Researcher: The target is a DUF7691 domain-containing protein from Wolbachia.

Target sequence: MGIYVSSYAVRIEDLEKAIGSNDNHLYEEVSKVFDGDFGVKVNMALKDLIFNQPLHNHSADFYQYALEALCSYLGEGLHYRCDLKVGVTTDIVDNIFKSDFGLNVDIVETLISPQREQEFFSRLPISHDQCVCSGILDRSNLLSLQSQFTKIRITDSLLETLEASLNEEERNGTICSETSDKAEGYSLIADIKAHISYCVKSGFDLASFAY

Starting minibinder: MNLIELALDAAQEAFEKSGGGSLEDLFDFFNRFLRRFFRREYRRYRRARNGEDPEDEDEDEEPDYEAFPELNDREVNREFLKLNLEFRMALAQQ

Predicted starting complex, target first:
């Protein structure tokens, strides 16, 4: 079993206002995301957050899922294009950052380090121990990363060339190879750069969660 | 059929052709497949738009998701979150 990192374009100020807001309409809209048995537990955690009730003894996972749902509703989810598998795609990405772009990037630490987590929860009107693996990149952090990434230029033509070198099984993700790792890593770096630029342009922060 | 349904149908067909696997294998496969699928769809969309104005055409541009509303659509993103969380919950029951 692996751990993944998902990210959301969201204004932390909107999260700040939502948590403890007692907003019934917000709760009704956000809780529609979840179905089934585990959905009930996530919605109980969501209720604790929105209505500023004493946190029940729910697992940190359900509070994290509730926060992710808030981020998705108040902002935009980026996870389906840029989810990173820790120790697999993060290694591919970090290696290419270094070998091809001369950047010493640890993408996991960039998104969800203890400092990123501390900054995230310092803005929210909740007190939550380190049971939630998350992080926030505010506008200042995003501008710094955007500046760092200006020397990276990964175009649609380059991505298409890399994908054209894959056979069907590599292209479908059935097998992995050095060739498919390069194509995937370049695609992920292009998406990371584009998402950071999108957040800067649109006035979003970037909230990330490990799961 | 919206883009998410198309992507999920294609991913499921490819996974079945590969011989399948565990639920975790399916999750890993879907993650890899969907990312590559949406990248290809974005390029197709981009090229179709650029064909309307030859002077603005630039085949060698970097990805820019602001101008591709199908991938930045809030309803599409919410549906993807729902599917992703349902997958996480199914894995937790294993």
């Amino acid at each position: 079993m692996g751990i993944y990192v998902s990210s959301y374009a969201v204004r932390i100020e909107d999260l700040e206002k939502a948590i403890g807001s007692n907003d019934n309409h917000l709760y009704e809209e956000v809780s529609k995301v979840f179905d089934g048995d585990f959905g009930v537990k996530v919605n109980m955690a969501l209720k604790d957050l929105i209505f500023n009730q004493p946190l029940h003894n729910h697992s940190a996972d359900f509070y994290q899922y509730a926060l992710e749902a808030l981020c998705s509703y108040l902002g935009e989810g980026l996870h389906y294009r840029c989810d990173l598998k820790v120790g697999v795609t993060t290694d591919i990405v970090d290696n290419i950052f270094k070998s091809d772009f001369g950047l010493n990037v640890d993408i996991v630490e960039t998104l969800i380090s203890p400092q990123r987590e501390q900054e995230f929860f310092s803005r929210l009107p909740i007190s939550h121990d380190q049971c939630v693996c998350s992080g926030i990149l505010d506008r200042s952090n995003l501008l710094s990363l955007q500046s760092q990434f200006t020397k990276i230029r990964i175009t649609d033509s380059l991505l298409e060339t890399l994908e054209a070198s894959l056979n069907e099984e590599e292209r479908n993700g059935t097998i992995c190879s050095e060739t498919s790792d390069k194509a995937e890593g370049y695609s992920l770096i292009a998406d990371i750069k584009a998402h950071i630029s999108y957040c800067v342009k649109s006035g979003f922060d970037l909230a990330s969660f490990a799961y | 059929m919206n883009l998410i349904e198309l992507a999920l149908d294609a991913a499921q067909e490819a996974f079945e052709k590969s011989g399948g696997g565990s639920l975790e294998d399916l999750f890993d496969f879907f993650n890899r497949f969907l990312r590559r699928f949406f990248r290809r769809e974005y390029r197709r969309y981009r090229r179709a738009r650029n064909g309307e104005d030859p002077e603005d055409e630039d085949e060698d541009e970097e990805p820019d998701y602001e101008a591709f509303p199908e991938l930045n659509d809030r309803e599409v993103n919410r549906e993807f979150l729902k599917l992703n969380l349902e997958f996480r919950m199914a894995l937790a029951q294993q």

Modeller: All structures and binding outcomes here are computed predictions, not measurements.

Researcher: Binder Asn77, in helix 3, only grazes the target around Ser72 and Glu76. Is complex formation favoured or disfavoured by Asn77Arg?

Modeller: Favoured, in the prediction, and this mutant becomes the current lead. Arginine hydrogen-bonds to the backbone of target Ser72 and Gly75 and rests against Glu76 and Gly77, probably thanks to its longer reach.

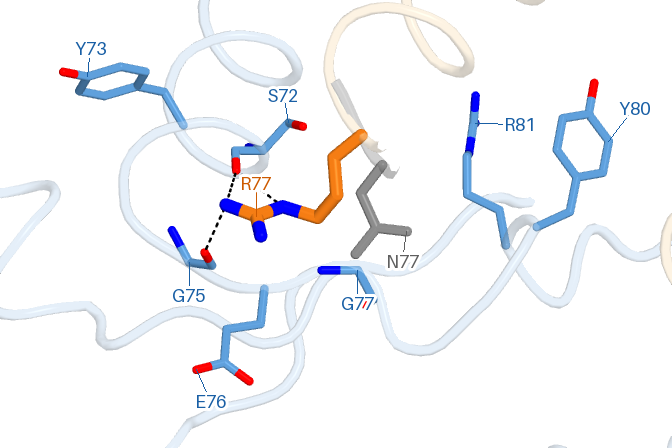
Asn77Arg beside target Ser72, Gly75 and Glu76, with the old side chain gray, the new one orange and target residues blue. The close-ups each come from a single predicted structure, whose polar contacts are dashed; the text counts only contacts that most of the models share.

Researcher: Binder loop residue Glu61 pairs backbones with target Asp156. With Glu61His, should we expect improvement?

Modeller: No, expect a decline. Histidine contacts target Asp156, Leu159 and Ala190, but the backbone pairing moves to Ile154. Binder Asp60 loses target Thr155, and binder Arg39 trades one salt bridge for another, so the rearrangement may cost more than it adds.

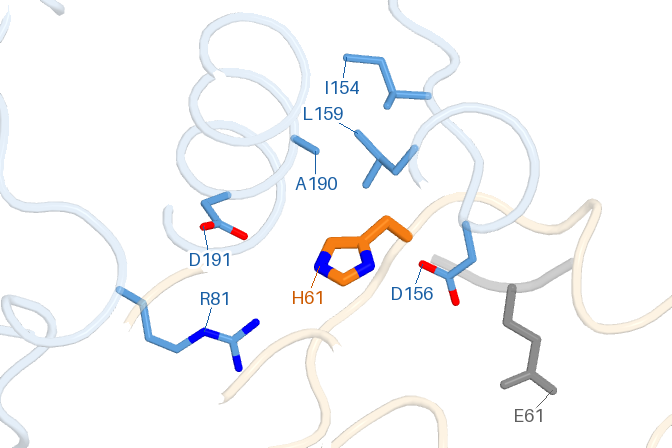
Glu61His near target Ile154 and Asp156, with the old binder overlaid on the new pose.

Researcher: In binder helix 2, Glu24 touches target Met1, hydrogen-bonds to Gly2 and Tyr4, and salt-bridges Lys85. Does Glu24Asp cost us anything?

Modeller: Yes, predicted binding drops. Of those contacts, only Met1 remains. Aspartate keeps the charge but is probably too short to reach the polar partners.

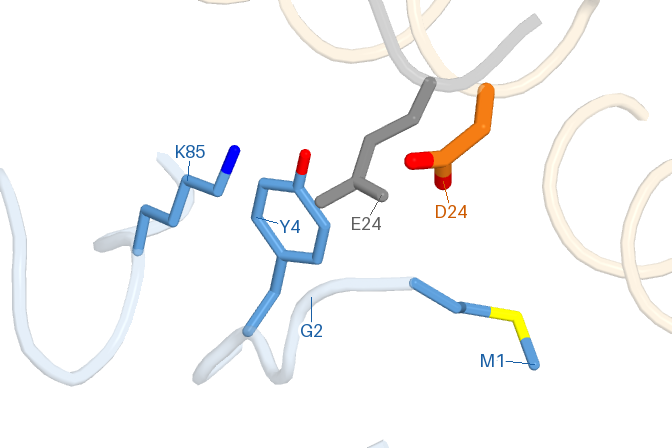
Glu24Asp with target Met1, Gly2, Tyr4 and Lys85.

Researcher: Binder Arg88, in helix 3, lies against target Tyr65 and Tyr211 and salt-bridges Glu68. How does binding shift, if at all, with Arg88Gln plus Glu61Asp at the loop's backbone pairing?

Modeller: It shifts downward in the model. Aspartate preserves the pairing and glutamine keeps both tyrosines, but the salt bridge disappears. That is a plausible cause, though neither mutation is tested alone.

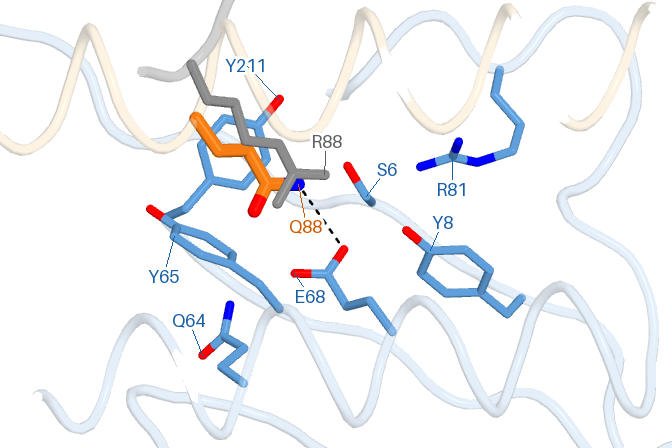
Arg88Gln with target Tyr65, Glu68 and Tyr211.

Researcher: Binder Leu85, in helix 3, sits against target Phe34 and Tyr65. Does Leu85Met favour or disfavour the complex?

Modeller: Neither; predicted binding is about the same, so leucine stays. Methionine keeps both contacts and adds target Glu68, apparently serving as an equivalent hydrophobic filler.

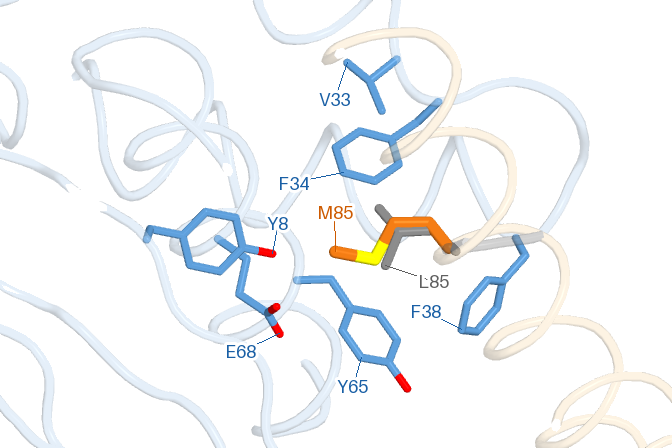
Leu85Met with target Phe34, Tyr65 and Glu68.

Researcher: Binder Phe27, in helix 2, meets target Tyr4 and Tyr211. Should we expect Phe27Glu to improve things?

Modeller: No, expect a large decline. Glutamate touches only target Tyr4, which also loses its hydrogen bond with binder Glu24. A carboxylate is probably a poor substitute for a ring on this aromatic surface.

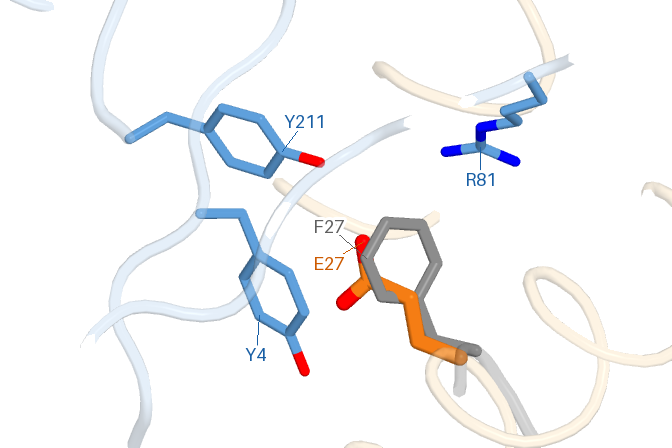
Phe27Glu with target Tyr4 and Tyr211.

Researcher: The binder's own Tyr65, in the loop, touches target His79 and Ala194 and hydrogen-bonds to Asp191. Does Tyr65Pro cost any binding?

Modeller: No cost; predicted binding holds, though the current lead keeps tyrosine. Proline rests on target Ala194 and Tyr198, and new contacts elsewhere may help offset the lost hydrogen bond.

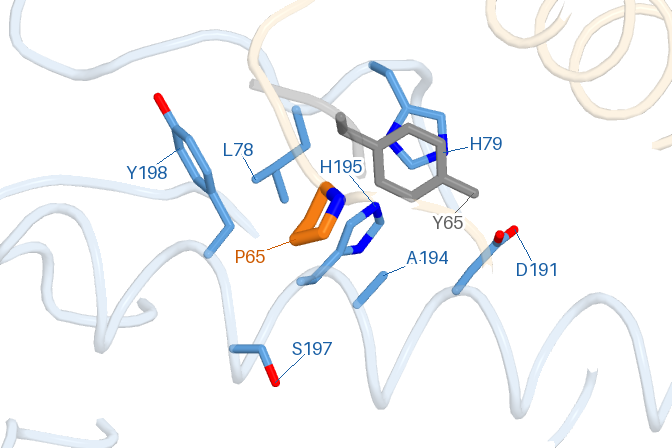
Tyr65Pro with target Asp191, Ala194 and Tyr198.

Researcher: In binder helix 2, Asn31 grazes target Asp83 and Phe38 meets target Tyr80, while binder loop residue Leu71 touches target His79. How does binding shift with Asn31Met, Phe38Trp and Leu71Phe, together with Arg88Gln?

Modeller: Sharply downward, by prediction. Methionine contacts target Asp83 and both new rings meet Tyr80, but glutamine loses target Glu68 and Tyr65. Those losses or the added bulk could be responsible; the four effects cannot be separated.

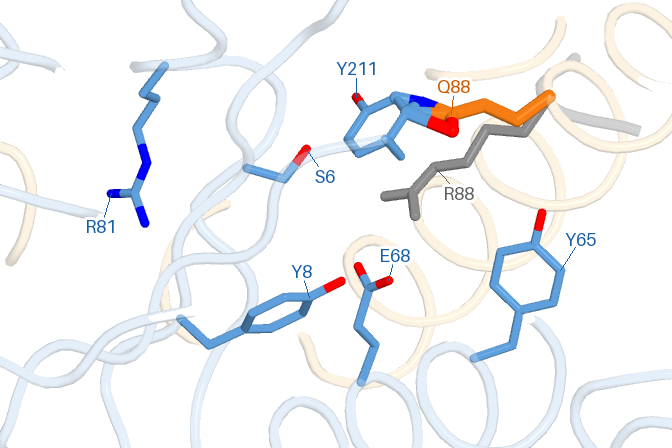
Arg88Gln in the quadruple mutant, with target Tyr65, Glu68 and Tyr211.

Researcher: In binder helix 2, Arg32 contacts target Asn172 and Glu184, and Arg35 engages target Glu184, Ser187 and Leu188. Is the complex favoured by Arg32Lys and Arg35Gln, combined with Glu24Gly and Arg77Lys at the hydrogen-bonding sites discussed earlier?

Modeller: Strongly disfavoured, in the prediction. The binder cannot be placed reliably, so its new contacts are unknown. Disturbing several polar anchors at once is a possible explanation.

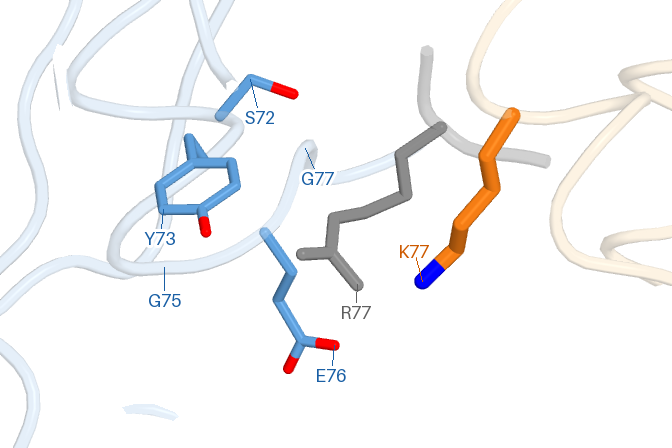
Arg77Lys with target Ser72, Gly75 and Glu76.

Researcher: Binder loop residue Asp60 hydrogen-bonds to target Arg153, Thr155 and Ser157, and Leu81 in binder helix 3 touches target Val33 and Ala69. Should Asp60Pro with Leu81Gln improve the binder?

Modeller: No, expect a decline. Proline makes no lasting contact, while glutamine hydrogen-bonds to target Ser72 and Gly77. These bonds seem not to repay the lost loop bonds and hydrophobic packing.

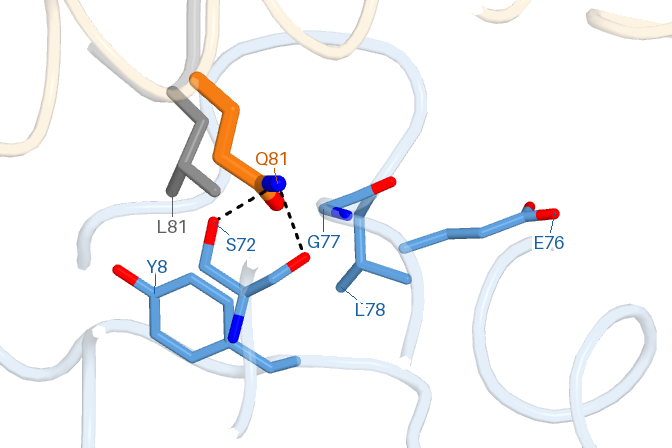
Leu81Gln near target Ser72 and Gly77, with the old binder overlaid on the new pose.

Researcher: In binder helix 3, Phe80 has no persistent partner, and Leu85 still meets target Phe34 and Tyr65. Does Phe80Leu with Leu85Phe cost us anything?

Modeller: No, it gains predicted binding and becomes the current lead. Binder Leu80 stays unengaged, while Phe85 spans target Val33, Phe34, Tyr65 and Glu68. A ring may fill this patch better than leucine or methionine, though Phe80Leu could contribute indirectly.

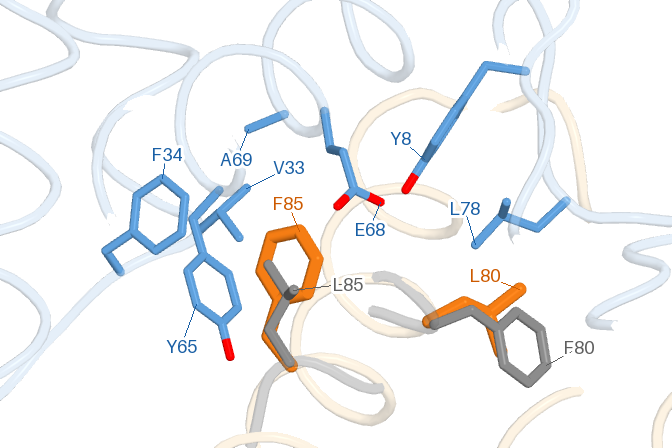
Leu85Phe and Phe80Leu with target Val33, Phe34, Tyr65 and Glu68.

Researcher: Binder Asp28, in helix 2, bonds with target Tyr4 and Lys85, and binder Leu91, in helix 3, touches target Met1. How does binding shift with Asp28Glu and Leu91Ile?

Modeller: It doesn't shift appreciably in the model, and neither is kept. Both residues retain their partners, as conservative replacements often do.

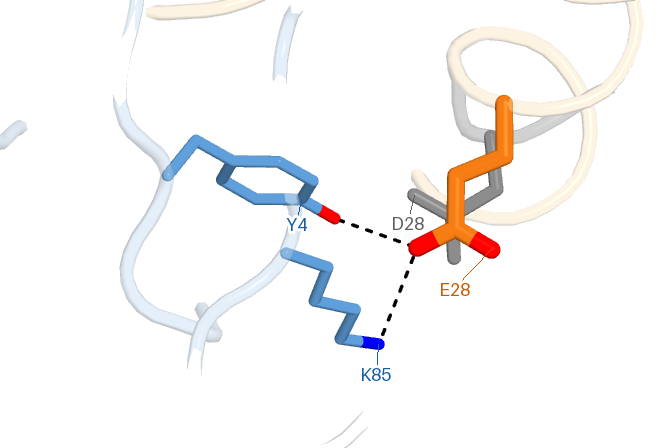
Asp28Glu with target Tyr4 and Lys85.

Researcher: Binder Arg32 hydrogen-bonds to the backbone of target Asn172 and leans on Glu184. Binder Arg40, also in helix 2, now salt-bridges target Glu163. Do Arg32Ile and Arg40Tyr favour or disfavour the complex?

Modeller: They are predicted to disfavour it. Isoleucine only brushes target Glu184, and tyrosine finds no stable partner. Removing two positive charges beside an acidic surface probably explains the decline.

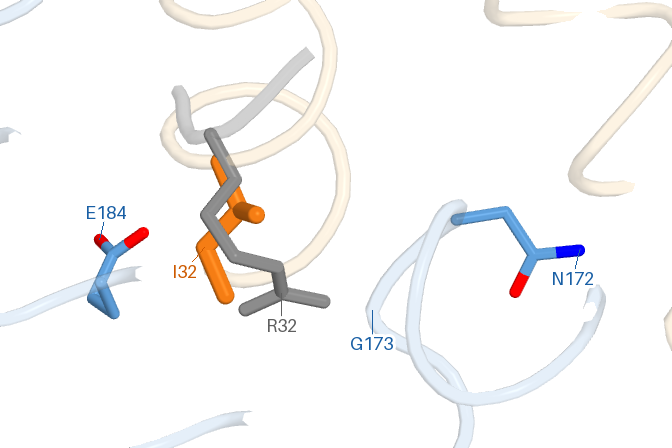
Arg32Ile with target Asn172, Gly173 and Glu184.

Researcher: In the binder loop, Pro63 touches target Thr155, Asp156 and Ala190, and Ala67 grazes target Tyr198. In binder helix 3, Arg78 salt-bridges target Glu29 and lies against Lys32 and Val33, while binder Met89 meets target Phe38. Should we expect improvement from Pro63Val, Ala67Pro, Arg78Met and Met89Phe?

Modeller: Yes, improvement is expected, and all four enter the current lead. Valine, which has the backbone NH that proline lacks, pairs with target Ile154 and also touches Leu159. The new proline settles on target Tyr198. Methionine gives up the salt bridge but avoids the like charge of target Lys32, contacting Val33, Ala69, Ser72 and Tyr73. Phenylalanine reaches target Phe38 and Phe62. Broader hydrophobic packing probably helps, but no single mutation can take the credit.

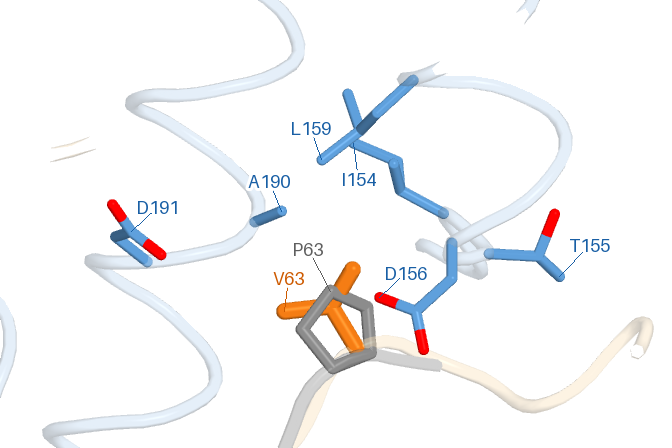
Pro63Val with target Ile154, Thr155, Leu159 and Ala190.

Researcher: Binder Arg88 still holds target Tyr65, Tyr211 and Glu68, and binder Phe89 touches those two phenylalanines. Does Arg88Phe with Phe89Glu cost any binding?

Modeller: Yes, predicted binding falls. The new ring adds target Tyr4 but cannot salt-bridge Glu68, and glutamate loses target Phe62. Binder Phe27 also leaves target Tyr211. Either the lost charge pair or the new charge among aromatics could be responsible.

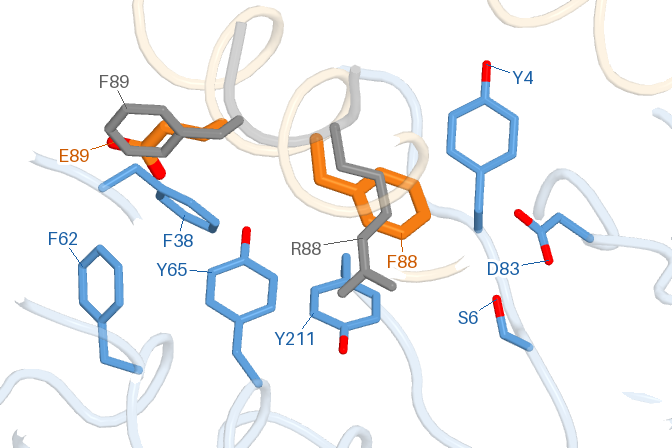
Arg88Phe and Phe89Glu with target Tyr4, Phe38, Phe62 and Tyr211.

Researcher: Binder Asn84, in helix 3, only skims target Asp83 and Tyr211. How does binding shift, if at all, with Asn84Gln?

Modeller: No meaningful shift is predicted, so asparagine stays. Glutamine gains a hydrogen bond to target Asp83, and the contacts don't clearly explain why this brings no benefit.

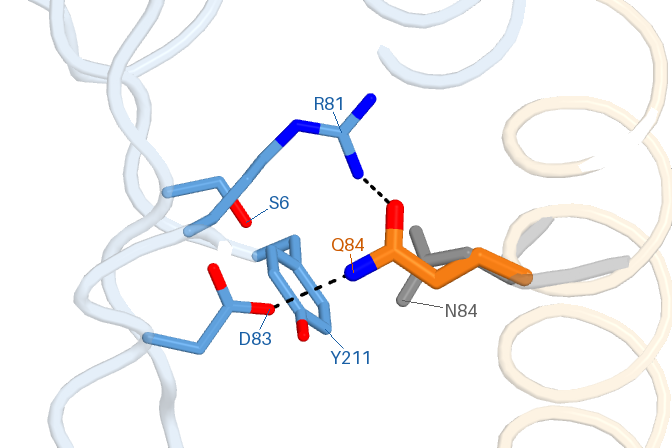
Asn84Gln with target Asp83 and Tyr211.

Researcher: Which design is best overall?

Modeller: The one carrying Pro63Val, Ala67Pro, Asn77Arg, Arg78Met, Phe80Leu, Leu85Phe and Met89Phe. It is predicted to bind far better than the start, with a confidently modelled interface.

Final sequence: MNLIELALDAAQEAFEKSGGGSLEDLFDFFNRFLRRFFRREYRRYRRARNGEDPEDEDEDEEVDYEPFPELNDREVRMELLKLNFEFRFALAQQ

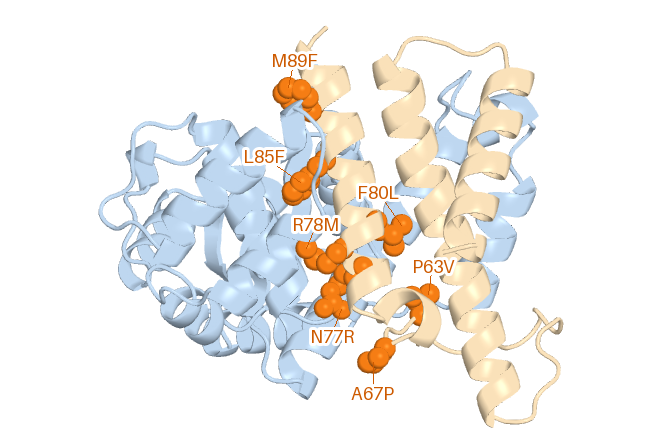
The final complex, with the target pale blue, the binder pale orange and side chains that differ from the start as orange spheres.

Researcher: What does this target want from a binder?

Modeller: Along binder helix 3, the predictions favour hydrophobic side chains: Met78 and Leu81 near target Ala69, and rings at 85 and 89 against the target's aromatic patch. They also favour binder Arg77 reaching the target backbone and binder Arg88 pairing with target Glu68. In helix 2, they favour an aromatic ring at 27, glutamate's full length at 24, and arginines such as 32 and 35 facing the acidic surface around target Glu184. In the binder loop, they favour Asp60's hydrogen bonds and backbone pairing through Glu61 and Val63. Several of these preferences rest on combined mutations and are less certain individually.

Binder positions 28, 65, 84 and 91 tolerate the replacements tried. The predictions argue against putting charged or polar groups on the hydrophobic patches, shortening Glu24, or removing the arginines that face the target's Glu68, Glu163 and Glu184.